Substitutions in an antibody against a surface-adhesin protein E-like domain

The starting design is an antibody Fv that sits across the strands and adjoining loops of its target, a surface-adhesin protein E-like domain-containing protein from Pseudomonadota. All structures and binding effects described here are computed predictions, not experimental observations.

Target sequence: MNKLITVILGLLLSSACYASGNWVKIMENEDAVLFLDKDSITQTQVEHVKRAELIFNNKKNAYSTVTVYEINCKSKQDHRVKISDYEKADAQGKLLGSQVINEPLEPADQRAVDLICH

Starting design: VH: QVQLVQSGAEVKKPGSSVKVSCKASGGTFSKYAYSWVRQAPGQGLEWMGGIIPIRGTANYAQKFQGRVTITADESTSTAYMELSSLRSEDTAVYYCARDLSKYEKYNPYPKIGLDIWGQGTTVTVSS VL: QSALTQPASVSASPGQSITISCTGTSSDIRLYGYVSWYQQHPGKAPKLLIFDVSKRPSGVSHRFSGSKSGNTASLTISGLQAEDEADYYCSSYVYTNRLVFGTGTKVTVL

A model of the two together, with the target as the first chain:
């Protein structure tokens, strides 16, 4: 938690922070960085169900993918509802394509529950 | 050592449908991507679509959108491809193949390479 | 999405090196960098040779190497052997979780 905040806050000066606006880094490996856009979190028409956008930035090739998730904060299950590919990192550049998705619910990752449901 | 075993050869009439099965044995099924690739006689490889069984959603090449349905049954470790409205140009060998990469939650794309292939299923479409 | 462009055929003598090109666009090979190569002998299923542009799966000979520059990926076969006579296909990721194969290259060992 504290390391994520530090990385985000260092974006503009010399740190490896990538966040744009109110983005929180959820995970990072050698190939990619995954952010949650906190400003994207909304309550849907269905009780306990929230919607959020996760941004996947590829490190090697600088493309990005925005995935819209719906999470039931009571049952702690989520699924993808839309995926969109962008030409540049941080959902920038040309929209290359998108797909509306209807996936079965599955258990949400606890980090996503903690960030989105509270 | 994972193996992919496909259903046997089929002879079909134009306008009908075919459903090819691909059973995975000797390993984990649910968390890998499975692709369907066809090859007409004397022609190259053509990607049709794929699925990650744990996610349940298939993705299709634009050419086959609306004619192909790809599904997976986790209880039998079997992927399926159904191609409808068959034409003579659908005569081909149909392969299933497993991607080397493993599903990771919130990673939008497994995309490393197809490392395990089924033996192929010949589908012949003739009158 | 159009197939990736490969030469139709390449020939060389045993012991020589050959390079097979695979040309895509700025929206696949250049952008994503998820290029794989497959070898196919007659009547057999394809076999993965190279993934992620240049990585070899376990058990694939070091004679096979891959690279890319701009819109073009390349497979190099060094020390050509009779058993390398086969068809070779490249593949690339395309947006929204789709793949595309190259047109294929027949390699003949003279």
């Amino acid at each position: 938690m504290n390391k994520l905040i530090t990385v985000i806050l260092g974006l503009l000066l010399s740190s490896a922070c990538y966040a744009s606006g109110n983005w929180v880094k959820i995970m990072e490996n050698e190939d990619a960085v995954l952010f949650l856009d906190k400003d994207s979190i909304t309550q849907t028409q269905v009780e306990h169900v929230k919607r959020a956008e996760l941004i996947f930035n590829n490190k090697k090739n600088a493309y990005s993918t925005v995935t819209v998730y719906e999470i039931n904060c009571k049952s702690k299950q989520d699924h993808r509802v839309k995926i969109s590919d962008y030409e540049k990192a941080d959902a920038q550049g040309k929209l290359l394509g998108s797909q509306v998705i209807n996936e079965p619910l599955e258990p949400a990752d606890q980090r996503a529950v903690d960030l989105i449901c509270h | 050592q994972v193996q992919l075993v496909q259903s046997g050869a089929e002879v079909k009439k134009p306008g009908s449908s075919v459903k090819v099965s691909c059973k995975a044995s000797g390993g984990t099924f649910s968390k890998y991507a499975y692709s369907w690739v066809r090859q007409a006689p004397g022609q190259g490889l053509e990607w049709m679509g794929g699925i990650i069984p744990i996610r349940g959603t298939a993705n299709y090449a634009q050419k086959f959108q609306g004619r192909v349905t790809i599904t997976a049954d986790e209880s039998t470790s079997t992927a399926y491809m159904e191609l409808s409205s068959l034409r003579s140009e659908d005569t081909a060998v149909y392969y299933c193949a497993r991607d080397l990469s493993k599903y990771e939650k919130y990673n939008p794309y497994p995309k490393i390479g197809l490392d395990i292939w089924g033996q192929g299923t010949t589908v012949t479409v003739s009158s | 999405q159009s197939a990736l462009t490969q030469p139709a055929s390449v020939s060389a003598s045993p012991g020589q090196s050959i390079t097979i090109s695979c040309t895509g666009t700025s929206s696949d090979i250049r952008l994503y960098g998820y290029v794989s190569w497959y070898q196919q002998h007659p009547g057999k299923a394809p076999k993965l040779l190279i993934f992620d542009v240049s990585k070899r799966p376990s058990g694939v000979s070091h004679r096979f190497s891959g690279s890319k520059s701009g819109n073009t990926a390349s497979l190099t076969i060094s020390g050509l052997q009779a058993e390398d006579e086969a068809d070779y296909y490249c593949s690339s990721y395309v947006y929204t979780n789709r793949l595309v194969f190259g047109t294929g290259t027949k390699v003949t060992v003279l």

Binder residues are marked HC (heavy chain) or LC (light chain), and numbering is sequential along each chain. In CDR-H3, HC Tyr106 lies among target Met27, Leu34, Leu54 and Tyr69, while HC Lys105 pairs with target Asp78 and Glu106. CDR-H2 lies near target Gln99 to Glu103, and the light chain covers target Tyr63, Asp85 and Gly97.

The first mutant carries LC Tyr34Phe in CDR-L1, where the tyrosine hydrogen-bonds to target Asn58 and Tyr63. Modeling suggests a gain in affinity, and this becomes the parent sequence. The phenylalanine loses those bonds and only grazes target Tyr63, so the contacts do not explain the gain.

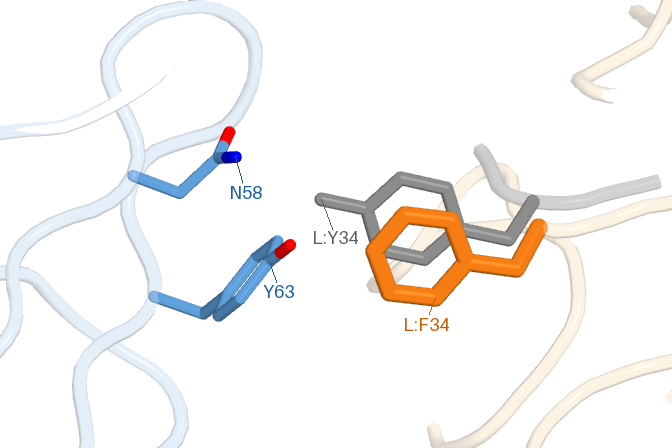
LC Tyr34Phe beside target Asn58 and Tyr63, with the old side chain gray, the new one orange and the target residues blue. Only one of the repeated predictions is pictured each time, with dashes for its possible hydrogen bonds; a bond that most other predictions lack is treated as absent in the text.

The next mutant combines HC Arg55Tyr, HC Tyr103Phe and LC Tyr32Glu. The CDR-H2 arginine touches target Arg80 and pairs with Glu103, the HC tyrosine bonds to target Glu106, and the LC tyrosine meets target Asn61 and Tyr63. The prediction flags a possible affinity loss, and the parent sequence stays. In a shifted pose, HC Tyr55 bonds to target Arg80 and LC Glu32 to target Asn61, but HC Phe103 loses contact. No single cause can be isolated.

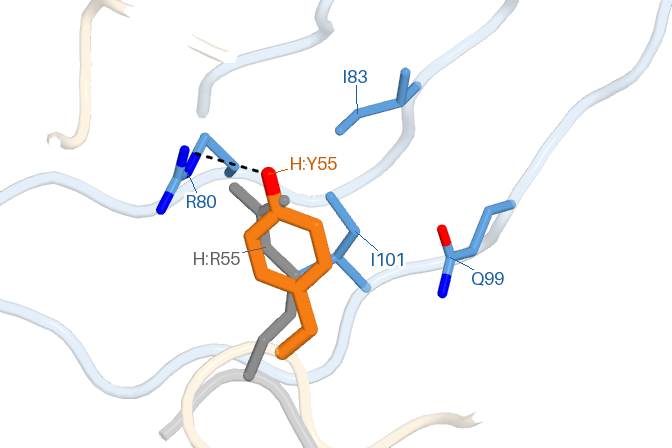
HC Arg55Tyr near target Arg80, Ile83, Gln99 and Ile101, with the old binder laid onto the new pose.

HC Ser101Thr and HC Lys111Phe alter residues without stable target contacts, while the accompanying LC Thr96Leu replaces a CDR-L3 residue resting on target Gly97 and Ser98. The computed change in binding is an increase, and all three enter the parent sequence. The leucine keeps a backbone hydrogen bond to target Asp85 and also reaches Ile83 and Gln99. This broader packing may help, though the HC substitutions, still out of contact, could contribute.

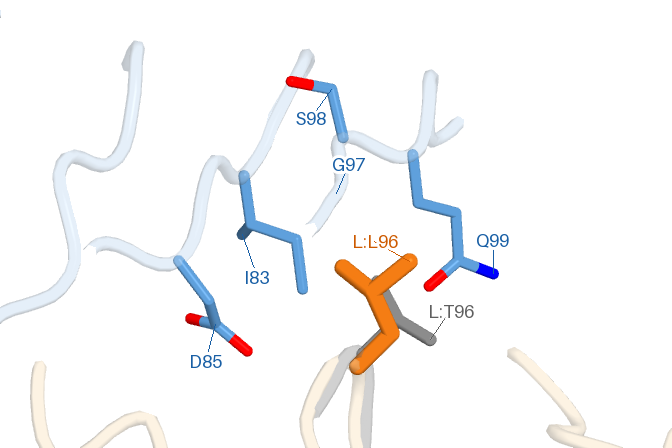
LC Thr96Leu with target Ile83, Asp85, Gly97, Ser98 and Gln99.

HC Tyr106Asp comes with LC Tyr32Leu and LC Phe34Met. The HC tyrosine occupies its hydrophobic patch and bonds to target Asp78 and the Asp109 backbone; both LC rings touch target Tyr63. Modeling suggests a large loss of affinity, and the mutant is set aside. The pose moves, the aspartate retains only target Met27, the leucine disengages and the methionine makes glancing contacts. A small charged group probably suits the patch poorly.

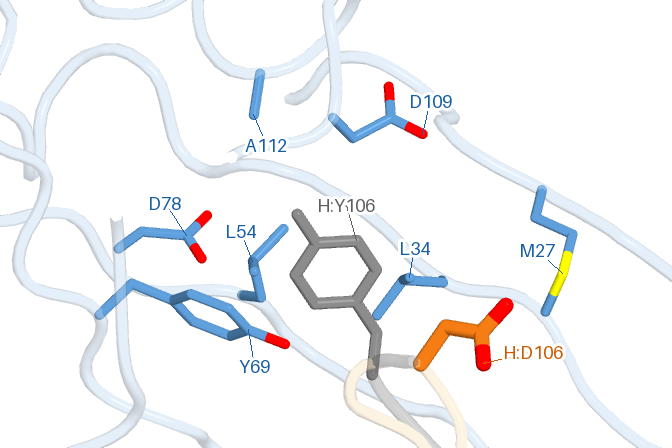
HC Tyr106Asp among target Met27, Leu34, Leu54, Tyr69 and Asp78.

Another mutant joins LC Arg30Glu, LC Leu31Phe and LC Leu96Asp. The old residues respectively brush target Asn61, contact target Asn61, Tyr63 and Glu87, and cover target Ile83 and Gly97 to Gln99. A possible large affinity loss is predicted, so the parent sequence stands. The phenylalanine meets target Glu87 and Leu96, but neither acidic residue holds a contact. Lost packing at LC position 96 is a plausible contributor.

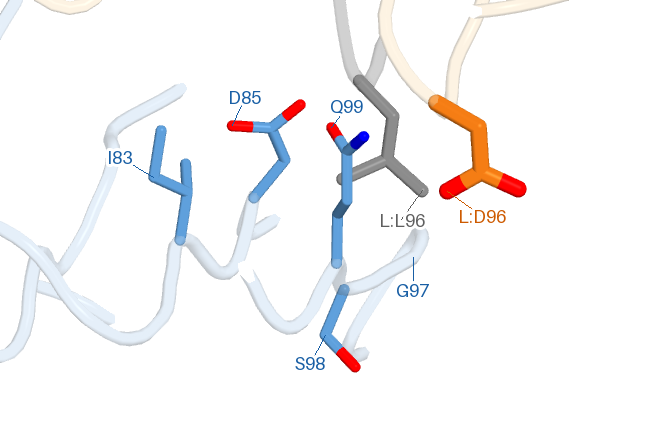
LC Leu96Asp with target Ile83, Asp85 and Gly97 to Gln99.

HC Lys105His and HC Pro108Met replace the lysine paired with target Asp78 and Glu106 and a proline seated on target Phe56 and Thr65. Computed binding decreases sharply, and neither is kept. The histidine hydrogen-bonds to target Asp78 but forms no salt bridges, and the methionine touches only target Phe56. Both charge and loop rigidity may matter.

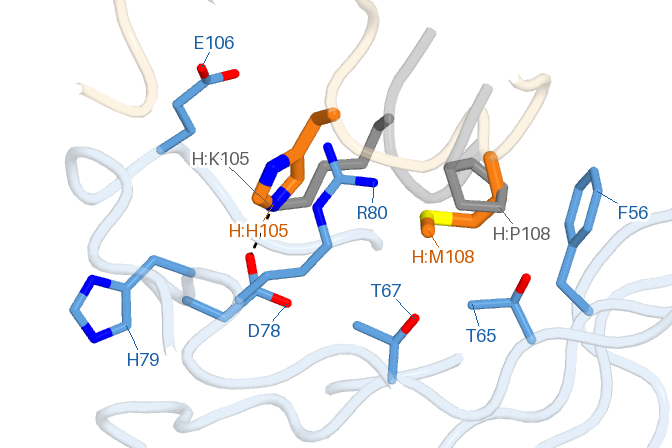
HC Lys105His and HC Pro108Met with target Phe56, Thr65, Asp78, Arg80 and Glu106.

HC Tyr109Asn is paired with LC Tyr95Phe. The former tyrosine contacts target Phe56, Tyr63 and Thr65, and the latter target Asp85, Leu96 and Gly97. Modeling suggests that affinity rises, and both join the parent sequence. The phenylalanine keeps the same partners, suggesting a dispensable hydroxyl, while the asparagine has no lasting contact. Elsewhere, LC Tyr32 gains a backbone bond to target Asn61, so the benefit may be indirect.

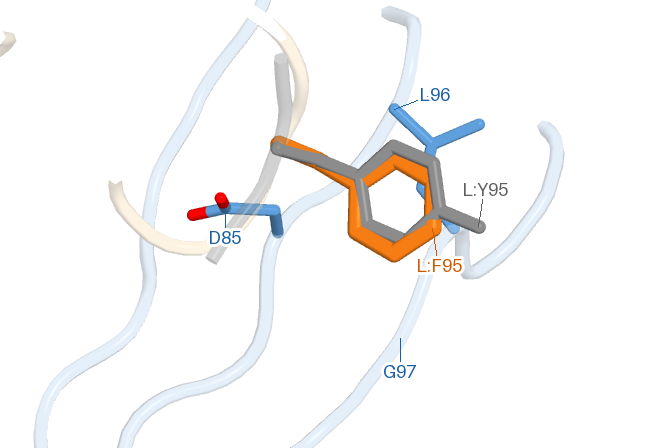
LC Tyr95Phe against target Asp85, Leu96 and Gly97.

LC Tyr32Leu and LC Tyr93Phe change one tyrosine that engages target Asn61 and Tyr63 and another that skims target Asp85. The prediction flags a possible large drop in affinity, and the parent sequence is retained. The pose shifts, leaving the leucine detached and the phenylalanine only just reaching target Tyr63 and Asp85. Losing the ring at LC position 32 seems the likelier cause.

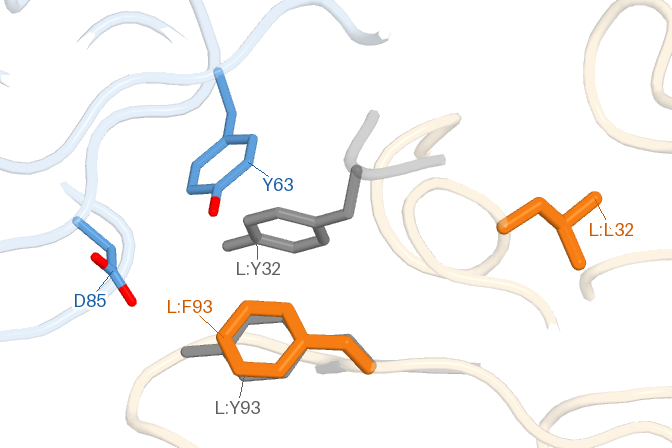
LC Tyr32Leu and LC Tyr93Phe near target Tyr63 and Asp85, with the old binder laid onto the new pose.

HC Arg55Asp and LC Leu96Ile replace an arginine beside the like-charged target Arg80 and the leucine on target Ile83, Ser98 and Gln99. The computed change in binding is a large decrease, and both are dropped. The aspartate forms a salt bridge with target Arg80 and the isoleucine still meets target Ile83, but HC Tyr103 and HC Lys105 lose contacts with target Glu106. That rearrangement may outweigh the new charge pair.

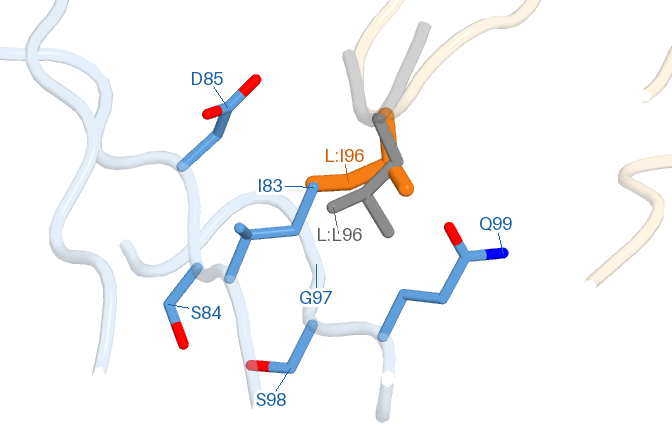
LC Leu96Ile with target Ile83, Asp85, Gly97 and Gln99.

HC Tyr103Phe, HC Tyr106Pro and LC Tyr32Leu remove tyrosines that engage target Glu106, the hydrophobic patch and target Tyr63, respectively. Modeling suggests much weaker binding, and the parent sequence stays. In the altered pose, the phenylalanine rests on target Arg80 and the leucine loses contact. The proline reaches target Met27 and Leu34 but not Leu54 or Tyr69, probably leaving the patch underfilled.

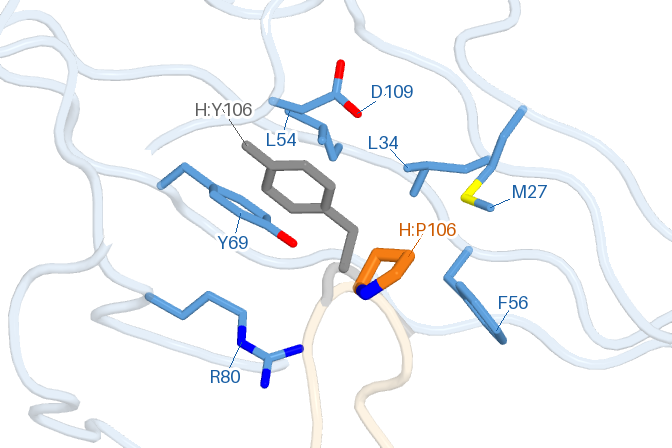
HC Tyr106Pro among target Met27, Leu34, Leu54, Tyr69 and Arg80.

LC Leu31Arg and LC Phe95Ser change a leucine on target Tyr63, Glu87 and Leu96 and a ring on target Asp85, Leu96 and Gly97. A possible affinity loss is predicted, and neither is adopted. The arginine gives up target Glu87 and the serine keeps only target Asp85, consistent with a cost from reduced packing.

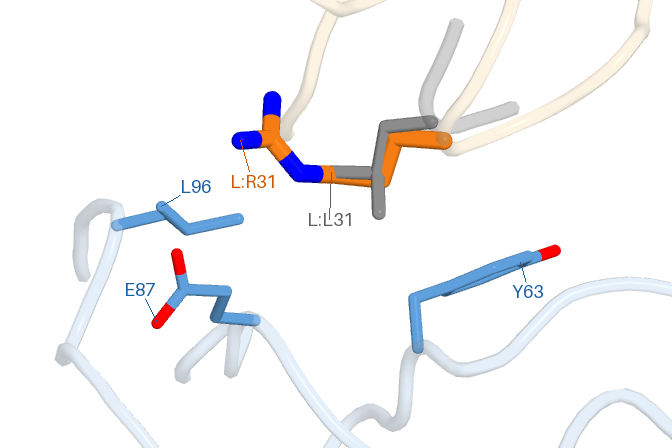
LC Leu31Arg with target Tyr63, Glu87 and Leu96.

HC Asn107Asp alone alters a CDR-H3 residue lying against target Phe56. Computed binding decreases, and the asparagine stays. The aspartate keeps that contact, so the cost may come from placing a charge against a nonpolar ring.

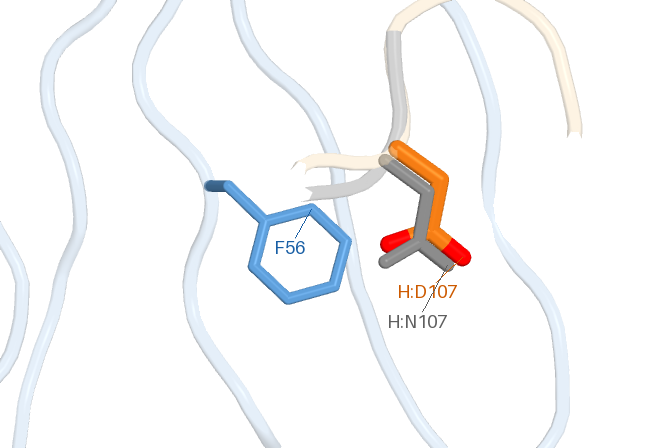
HC Asn107Asp beside target Phe56.

HC Pro108Ala and LC Phe95Ile replace the proline on target Phe56 and Thr65 and the ring on target Asp85, Leu96 and Gly97. Modeling suggests a large affinity loss, and the mutant is discarded. The alanine retains only target Phe56 and the isoleucine only target Leu96. Thinner packing at either site could be responsible.

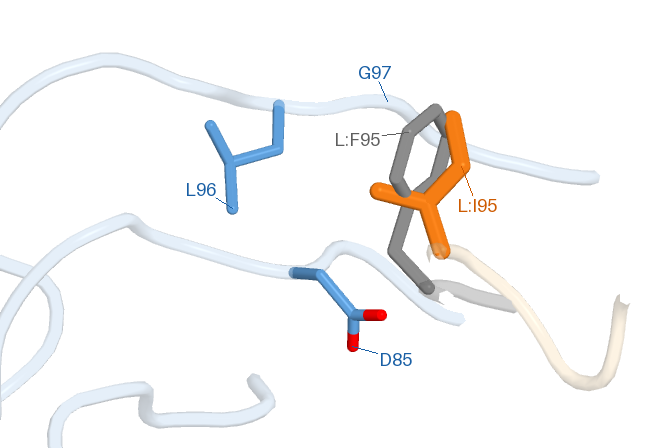
LC Phe95Ile with target Asp85, Leu96 and Gly97.

HC Tyr106Lys singly replaces the tyrosine that spans the hydrophobic patch and bonds to target Asp78 and Asp109. The prediction flags a possible large loss of affinity, and the tyrosine is kept. No reliable pose emerges, so new contacts cannot be described. Presumably a flexible cation cannot stand in for the ring.

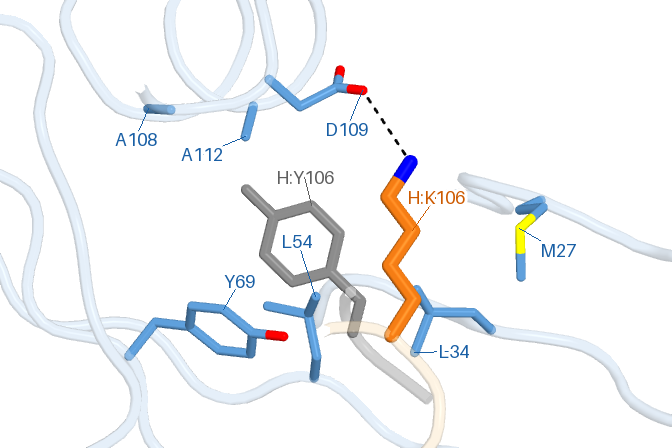
HC Tyr106Lys with target Met27, Leu34, Leu54, Tyr69 and Asp109.

HC Ala58Leu enlarges a CDR-H2 residue with no persistent target contact. Computed binding falls steeply, and the parent sequence is unchanged. The leucine's backbone bonds to target Gln99, while HC Thr57, HC Tyr106 and LC Leu31 each lose some packing. The added bulk may disturb the wider fit.

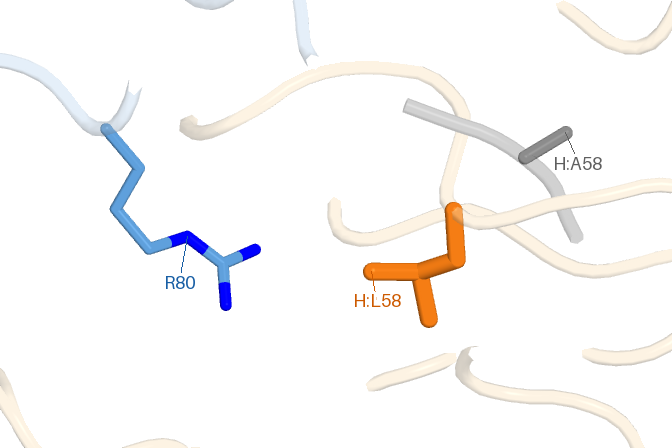
HC Ala58Leu with target Arg80.

LC Tyr32Ile replaces the tyrosine that leans on target Tyr63 and bonds through its backbone to target Asn61. Modeling suggests far lower affinity, and the substitution is not kept. The isoleucine still touches target Tyr63 but lacks the bond, suggesting that the tyrosine helps position CDR-L1.

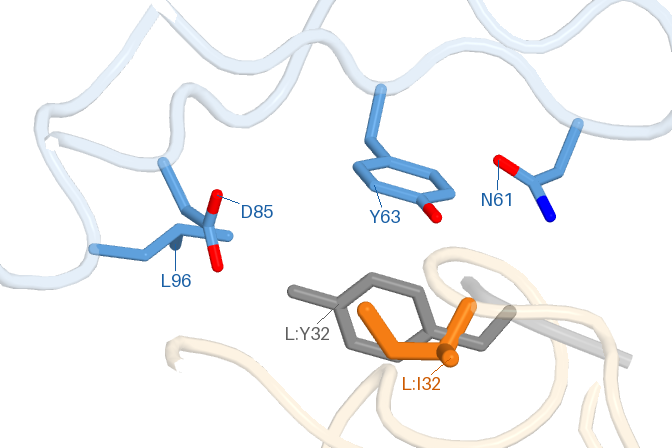
LC Tyr32Ile with target Asn61, Tyr63, Asp85 and Leu96.

The best design carries HC Ser101Thr, Tyr109Asn and Lys111Phe with LC Tyr34Phe, Tyr95Phe and Thr96Leu. It is predicted to bind far better than the start, with a confidently modeled interface.

Final design: VH: QVQLVQSGAEVKKPGSSVKVSCKASGGTFSKYAYSWVRQAPGQGLEWMGGIIPIRGTANYAQKFQGRVTITADESTSTAYMELSSLRSEDTAVYYCARDLTKYEKYNPNPFIGLDIWGQGTTVTVSS VL: QSALTQPASVSASPGQSITISCTGTSSDIRLYGFVSWYQQHPGKAPKLLIFDVSKRPSGVSHRFSGSKSGNTASLTISGLQAEDEADYYCSSYVFLNRLVFGTGTKVTVL

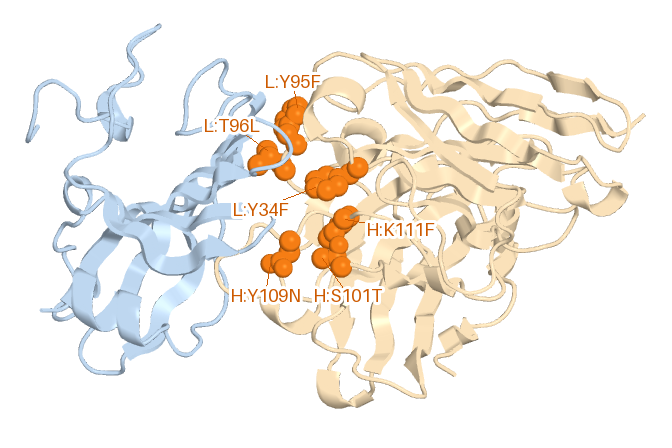
The final complex, with the target pale blue, the binder pale orange and the side chains that differ from the start as orange spheres.

The predictions favor a binder that sets HC Tyr106 in the target's hydrophobic patch, with a hydrogen bond to target Asp78, and keeps neutral asparagine at HC 107. Beside target Tyr63, they favor tyrosine at LC 32 and phenylalanine at LC 34. Combined substitutions suggest, less firmly, a cation at HC 105 for target Asp78 and Glu106, proline at HC 108 against target Phe56, an aromatic ring at LC 95 and leucine at LC 96. The predictions disfavor charge at HC 106 or 107, aliphatic replacements at LC 32 and bulk at HC 58.